# Substitutions in a nanobody against an arthropod BED-type domain-containing protein

The target is a BED-type domain-containing protein from Arthropoda, possibly a single domain of it.

Target sequence: MGRKKKKLSKPWCWYCNREFDDEQILIQHQKAKHFKCSICHKKLFTGPGLAIHCMQVHKETIDKVPHALPHRNSIDIEIYGIEGIPEQDLIQHEKQGSYNGNSDGNPHNTDSRTDKMAINY

Starting nanobody (both chains are numbered sequentially): QVQLVETGGGLVQPGGSLRLSCTASGFTFSSSVMTWYRQAPGKQRELVAVIGARIALTNYTDSVRGRFTISRDNTKNMVYLQMNSLKPEDTAVYYCNVFRSSSWGQGTQVTVSS

Predicted starting complex, target first:
């Protein structure tokens, strides 16, 4: 009991500052909003995954994560849910302590199942 | 400057196994997404496998899924490709790289032939 790190805030998206009720909802938000190929609409799991897909499938280079804040749009940084967020940005988010969430992250909106099966990069 | 050294290639019979190694330097390895590519004669270099840095996610091209395993050792700055159930179609020069690098090593030749 108490083996998990102390949690100071809700899971949140590094790219856009929105907060979510749990990390699985955050991950689905990132796939849909930030890691979706604009050409074929395939949803990838990370910024680098999106970039690799675009180059391999469409021969297109992307340099920035779509729909991200201007200072948080690097395609090179691996973010998956809350994992990979730079420490400075974690500290800044906690200091602001602000409510940045929207209601569009409904956790009961999934119709079938939310399995943790194989993850494609 | 990125430097990549691939080793472990060789001649094997169909159904055999090889383990490729990649030593990397010139960048912060532990925070970099790493890849394996291969190039057969007269063909374009193609992606084989990807491994994340901070997040242990992997992916593979369909022709090697279930047969090849990418792994990494951040304490040694090394990336590996375990290749099992090798087929003649896997014959190629294999290259590792770091995500978005345009620098390439010499690669390591894998030949699968009876």
């Amino acid at each position: 009991m108490g083996r998990k790190k102390k949690k100071l805030s809700k899971p949140w998206c590094w790219y856009c500052n929105r907060e979510f009720d749990d990390e699985q909802i955050l991950i689905q938000h990132q796939k849909a909003k930030h890691f979706k190929c604009s050409i074929c609409h395939k949803k990838l799991f990370t910024g680098p995954g999106l970039a690799i897909h675009c180059m391999q499938v469409h021969k297109e280079t992307i340099d920035k994560v779509p729909h991200a804040l201007p200072h948080r749009n690097s395609i090179d940084i691996e973010i998956y849910g809350i994992e990979g967020i730079p420490e400075q940005d974690l500290i800044q988010h906690e200091k602001q302590g602000s409510y940045n969430g929207n209601s569009d992250g409904n956790p009961h909106n999934t119709d079938s199942r939310t399995d943790k099966m194989a993850i494609n990069y | 400057q990125v430097q990549l050294v691939e080793t472990g290639g060789g001649l094997v019979q169909p159904g055999g196994s090889l383990r490729l190694s990649c030593t990397a330097s010139g960048f912060t390895f532990s925070s970099s997404v790493m890849t394996w590519y291969r190039q057969a004669p007269g063909k374009q270099r193609e992606l084989v496998a990807v491994i994340g840095a901070r997040i242990a996610l992997t992916n593979y091209t369909d022709s090697v899924r279930g047969r090849f395993t990418i792994s990494r050792d951040n304490t040694k700055n090394m990336v590996y490709l375990q290749m099992n159930s090798l087929k003649p179609e896997d014959t190629a020069v294999y290259y590792c790289n770091v995500f978005r690098s345009s620098s390439w090593g010499q690669g390591t030749q894998v030949t699968v032939s009876s």

Every structure and binding outcome here is a computed prediction, not a measurement.

## A53S/R100Y

A53S/R100Y leaves the nanobody's predicted hold on the target looser than that of the starting design, our first template. In CDR3, R100 forms salt bridges with target D63 and D76 and rests against I75, whereas tyrosine only grazes D76. In CDR2, S53 keeps the backbone hydrogen bond to target E78 and adds another. That gain apparently cannot pay for removing a positive charge from an acidic patch.

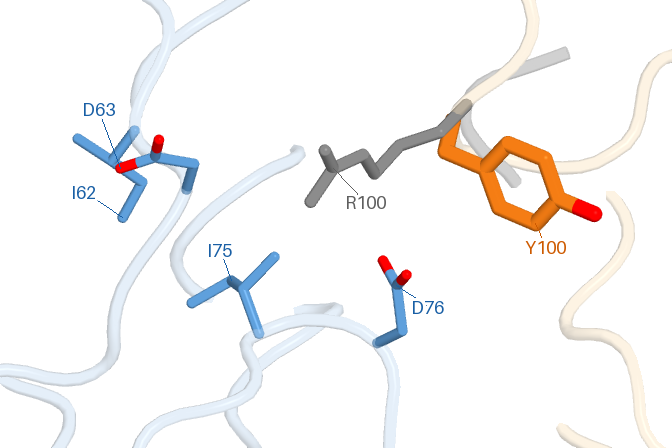
R100Y beside target I62, D63, I75 and D76, with the old side chain gray, the new one orange and target residues blue. These views use one predicted model apiece and draw its polar contacts as dashes; the discussion ignores those that don't recur across predictions.

## L57T/R100N

Relative to the template, L57T/R100N is predicted to bind worse. N100 hydrogen-bonds to target D76, but a neutral amide cannot replace the salt bridges. The smaller T57 gives up leucine's CDR2 contacts with target I119 and Y121. The pose shifts, and binder V33 and V50 also lose Y121, so either substitution could be responsible.

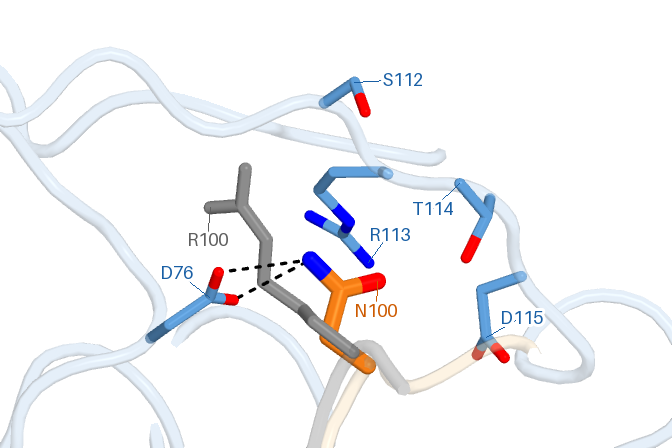
R100N near target D76 and S112 to D115, with the old binder laid onto the new pose.

## V50I/R54E

The predicted effect of V50I/R54E is to reduce binding. In CDR2, I50 still meets target I52 but loses Y121, as does binder V33. E54 drops the backbone hydrogen bond to target E78, perhaps because the two carboxylates repel.

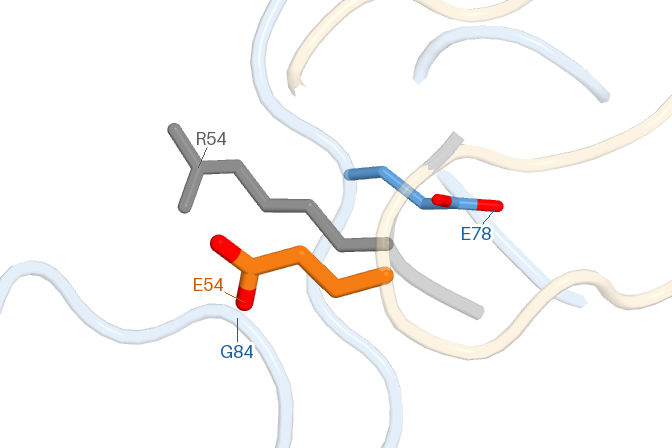
R54E with target E78 and G84.

## V33M/A53R

Consider V33M/A53R: predicted affinity falls far below the template's. In the template, V33 of CDR1 nestles among target P48, E78 and Y121, while A53 bonds to E78 through its backbone. Longer side chains may crowd this area, but the mutant cannot be placed reliably, so its contacts offer no explanation.

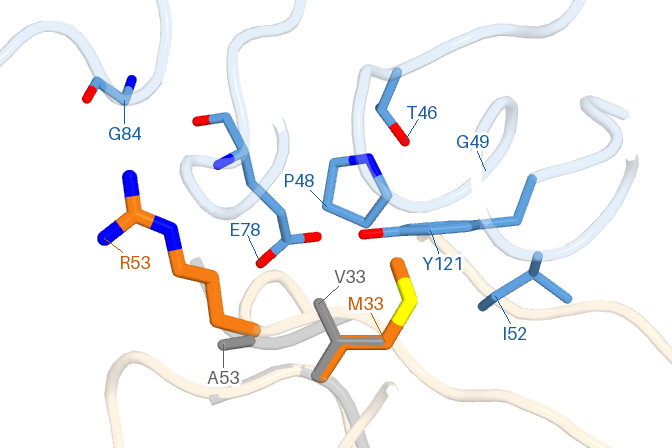
V33M/A53R laid onto the earlier design's pose, near target P48, E78 and Y121.

## R54N/L57F

R54N/L57F leaves the modelled grip about as it was, and the template stays. N54 keeps the backbone hydrogen bond to target E78 and also lies against that residue, suggesting that arginine's charge is dispensable here. In a shifted pose, F57 trades target I119 and Y121 for T46.

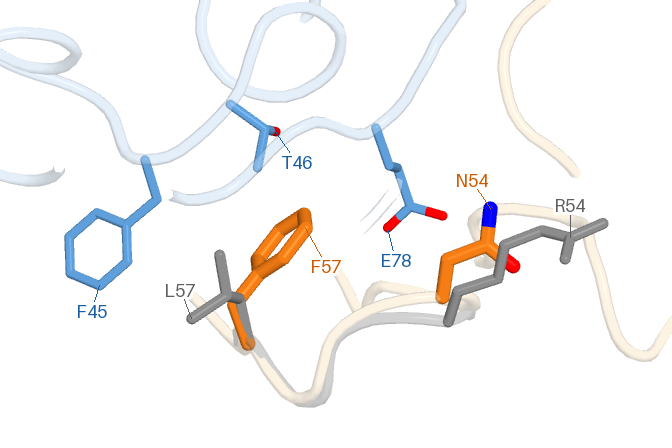
R54N/L57F with target F45, T46 and E78, the old binder laid onto the new pose.

## L57T/F99L

Next to the template, L57T/F99L is expected to bind far worse. F99 of CDR3 normally covers target P48, A51, I52 and D76, a largely nonpolar patch well suited to a phenyl ring. Shrinking both it and L57 plausibly removes too much hydrophobic contact, though no trustworthy pose emerges to confirm that.

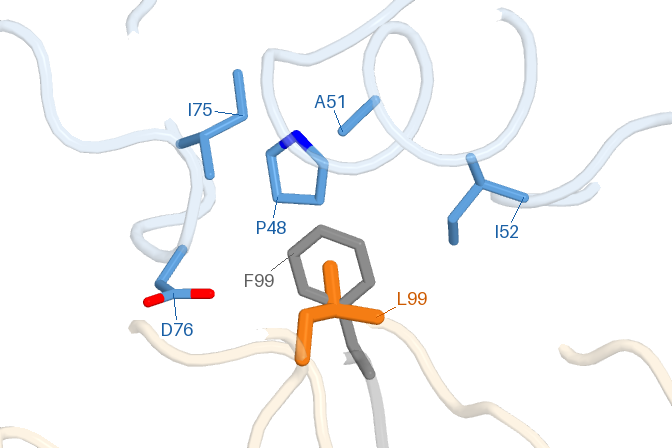
F99L with target P48, A51, I52, I75 and D76.

## V33M/G52F

What V33M/G52F does to predicted binding is reduce it sharply. Binder G52 only brushes target E78 and Y121, and phenylalanine puts a large nonpolar ring beside that carboxylate. The pose is again too uncertain to read. Both mutants carrying V33M share this outcome, which casts suspicion on methionine without isolating it.

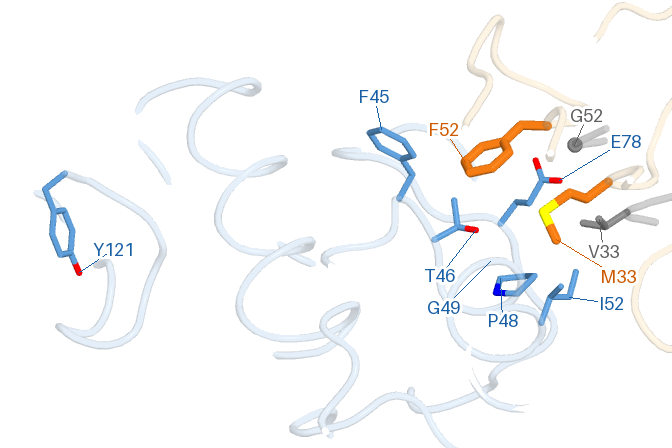
V33M/G52F among target residues including P48, I52, E78 and Y121.

## R54Y/F99Y

With R54Y/F99Y, computed affinity is lower than the template's. Y54 keeps the backbone bond to target E78 and lies against E78 and G84. Y99 holds target P48 and I52 but loses A51 and D76, perhaps because its hydroxyl fits the patch poorly. The pose also moves, and binder I55 loses its contact with target E78.

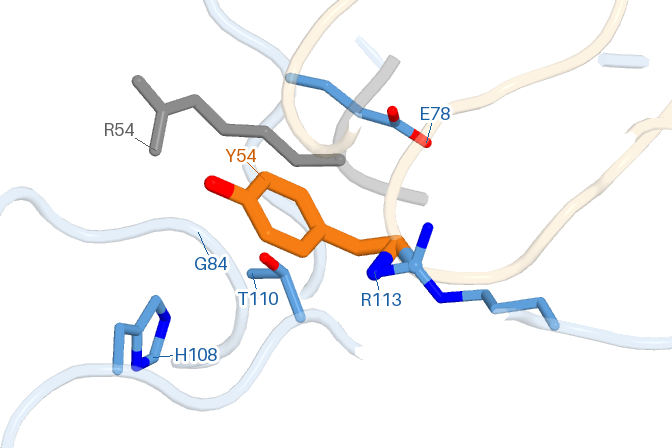
R54Y with target E78, G84, H108, T110 and R113.

## S31R/N59F

S31R/N59F tightens the predicted hold and becomes the new template. In CDR2, position 59 moves from target N120 and Y121 to the helix residue I52, a natural partner for phenylalanine. In CDR1, neither serine nor arginine at 31 makes a lasting contact in this comparison.

The pose shifts, and binder V33, I55 and R100 give up close contact with target Y121, E78 and D76, respectively. New hydrophobic burial may help, but the contacts do not fully explain the gain.

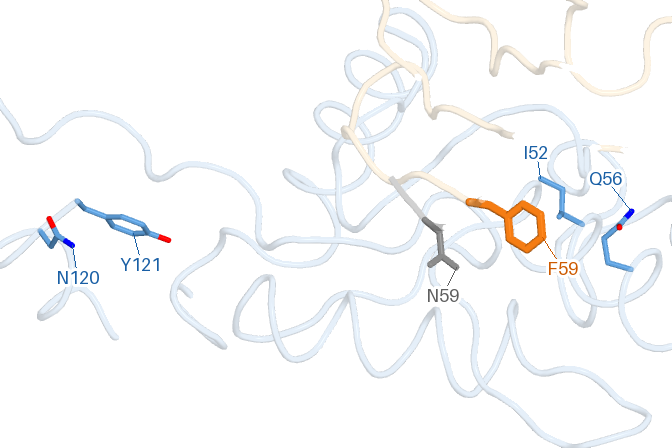
N59F with target I52, Q56, N120 and Y121.

## V33I/G52Q

Against this new template, V33I/G52Q is predicted to bind less well. Q52 hydrogen-bonds to target T46 and reaches E78, but I33 loses E78 and keeps only P48. CDR3 adjusts too: F99 lets go of target D76, while R100 leans on D76 instead of I75. The added bulk may disturb the fit more than the new hydrogen bond helps it.

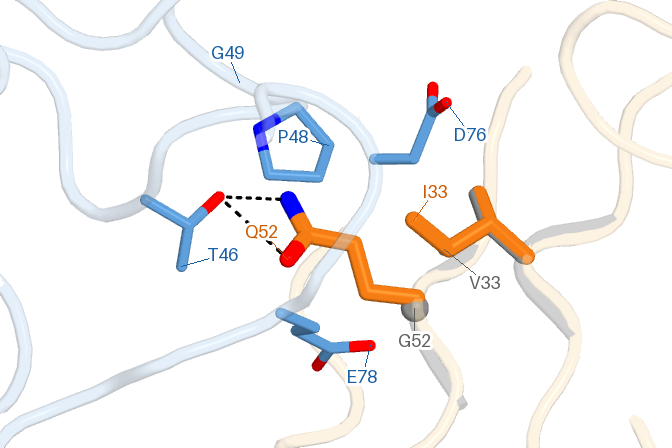
V33I/G52Q near target T46, P48 and E78, with the old binder laid onto the new pose.

## I55R/F99A

I55R/F99A is expected to weaken binding greatly. Alanine strips away the ring that covers target P48, A51 and I52, and arginine puts a charge where I55 of CDR2 meets target Y80. Both remove hydrophobic contacts, a plausible cause, although the mutant has no dependable pose to inspect.

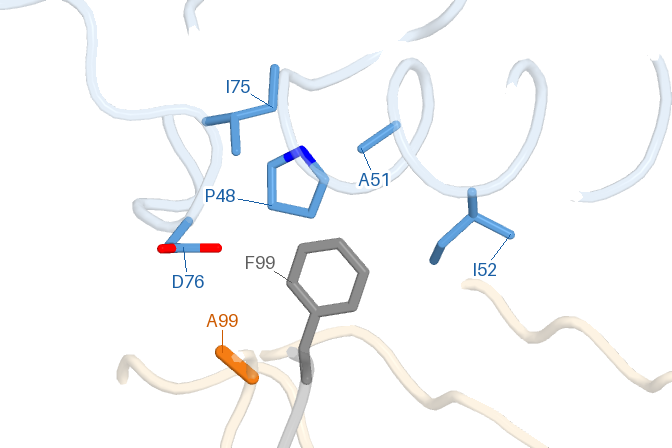
F99A with target P48, A51, I52, I75 and D76.

## G52H/R54Y

Take G52H/R54Y: predicted affinity rises, and this mutant becomes the template. Where glycine offered almost nothing, H52 hydrogen-bonds to target E78 and Y121, as suits a compact ring that can both donate and accept. Y54 spreads over target E78, E83 and G84. Elsewhere, binder A56 pairs backbones with target M117, and framework R65 bonds to target N120.

R54Y fared worse alongside F99Y on the starting design, so its partner or its background evidently matters.

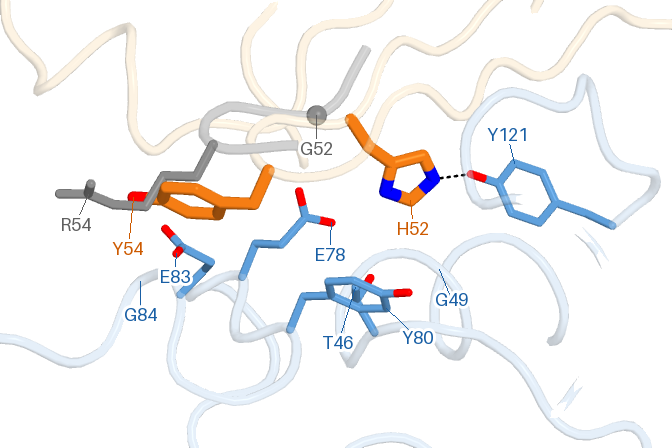
G52H/R54Y among target residues including E78, E83, G84 and Y121.

## F59S/F99Y

F59S/F99Y leaves the predicted hold far looser. In the current template, F59 lies against target N120 and Y121, and the small serine keeps only Y121. Y99 again loses target D76, and the backbone pairing of binder A56 with target M117 disappears. Every mutant that replaces F99 fares worse, though each carries a second substitution.

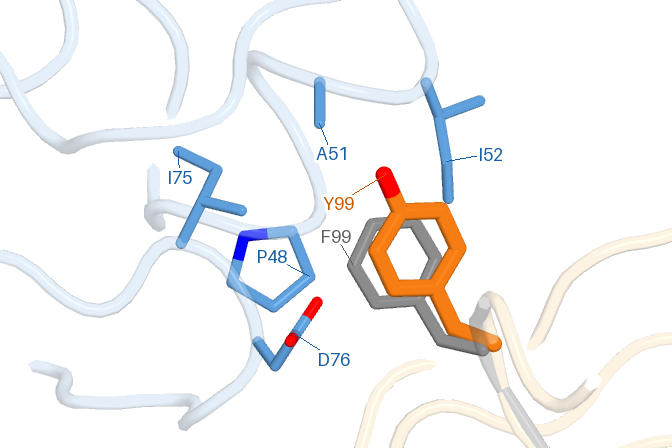
F99Y with target P48, A51, I52, I75 and D76.

## H52Y/R100M

Compared with the template, H52Y/R100M is expected to bind worse. Y52 touches target P48, G49, E78 and Y121 but makes none of histidine's hydrogen bonds. M100 rests against target D76, giving up the salt bridges and a bond to the backbone of target I62.

Binder I55 gains a backbone bond to target E78, but R31 and A56 lose the bonds they make to target G84 and M117 in this template. Nonpolar contact seems a poor exchange for well-matched polar interactions here.

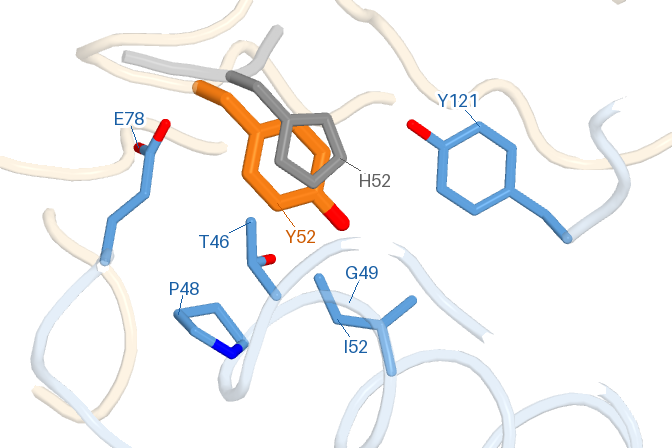
H52Y among target residues including P48, G49, E78 and Y121.

## A56V/L57F

The modelled effect of A56V/L57F is to improve binding, making it the next template. F57 keeps leucine's contacts with target F45, M117 and I119 and adds a backbone hydrogen bond to D115. Binder R100 also settles against target D76. V56, however, loses alanine's backbone bonds to target D115 and M117 and only skims the surface.

The larger ring may fill this hydrophobic cluster better, but the pair shares the credit. The earlier L57F mutant, which made little difference, had its ring against target T46 instead.

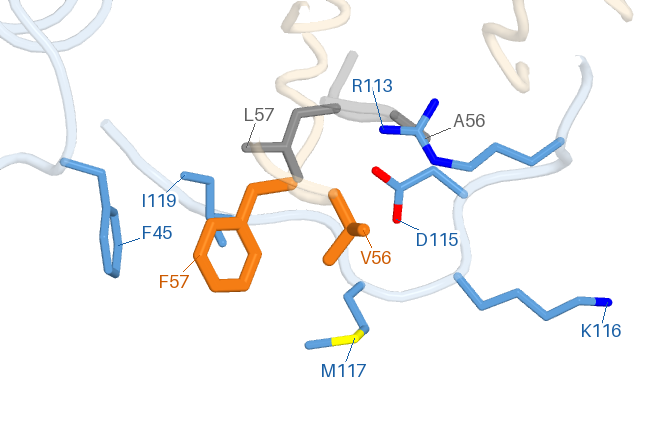
A56V/L57F with target F45, R113, D115, K116, M117 and I119.

## I55T/V56P

With I55T/V56P, predicted affinity is neither clearly raised nor lowered, so the template stays. T55 retains target Y80 but loses F45 and a backbone bond to R113. P56, like valine, makes only glancing contact. The contacts do not explain why these losses cost so little.

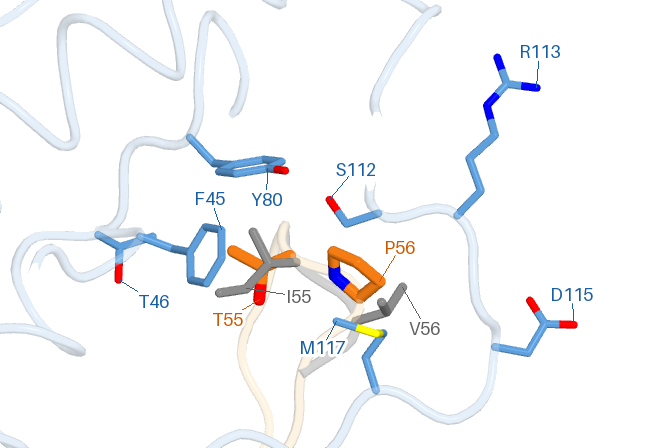
I55T/V56P among target residues including F45, Y80, R113 and M117.

## What the target wants from a binder

The best design carries S31R/G52H/R54Y/A56V/L57F/N59F. It is predicted to bind far better than the starting nanobody, with a confidently modelled interface.

Final sequence: QVQLVETGGGLVQPGGSLRLSCTASGFTFSRSVMTWYRQAPGKQRELVAVIHAYIVFTFYTDSVRGRFTISRDNTKNMVYLQMNSLKPEDTAVYYCNVFRSSSWGQGTQVTVSS

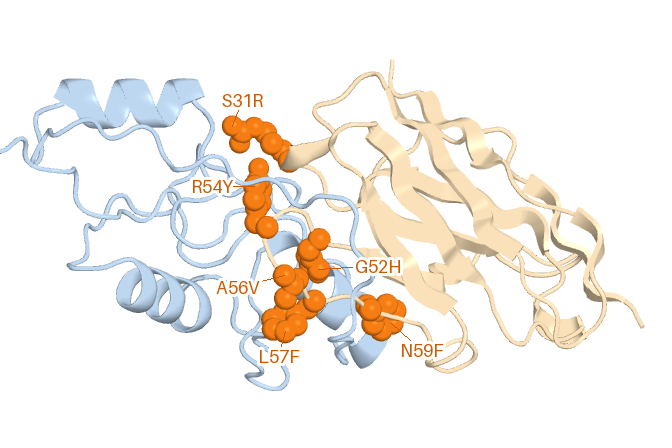
The final complex, with the target pale blue, the binder pale orange and side chains that differ from the start as orange spheres.

Because substitutions came in pairs, preferences at single positions are inferences. In CDR3, the predictions favor keeping F99 on the nonpolar patch of target P48, A51 and I52, and the positive R100 at target D63 and D76. Beside target P48 and Y121, they favor the compact valines at binder positions 33 and 50.

In CDR2, they favor a hydrogen-bonding histidine at 52 for target E78 and Y121, with tyrosine at 54 along target E83 and G84. Phenylalanine suits 57, against target F45, M117 and I119, and also 59, against Y121. Backbone bonds from binder A53 and Y54 to target E78, and from F57, T58 and framework R72 to the target loop spanning S112 to I119, support these side chains. Binder positions 55 and 56 appear more tolerant.

The changes to avoid, by these predictions, are neutralizing R100, replacing F99 even with tyrosine, enlarging V33, putting a small polar residue at 57 or 59, and setting an acid next to target E78.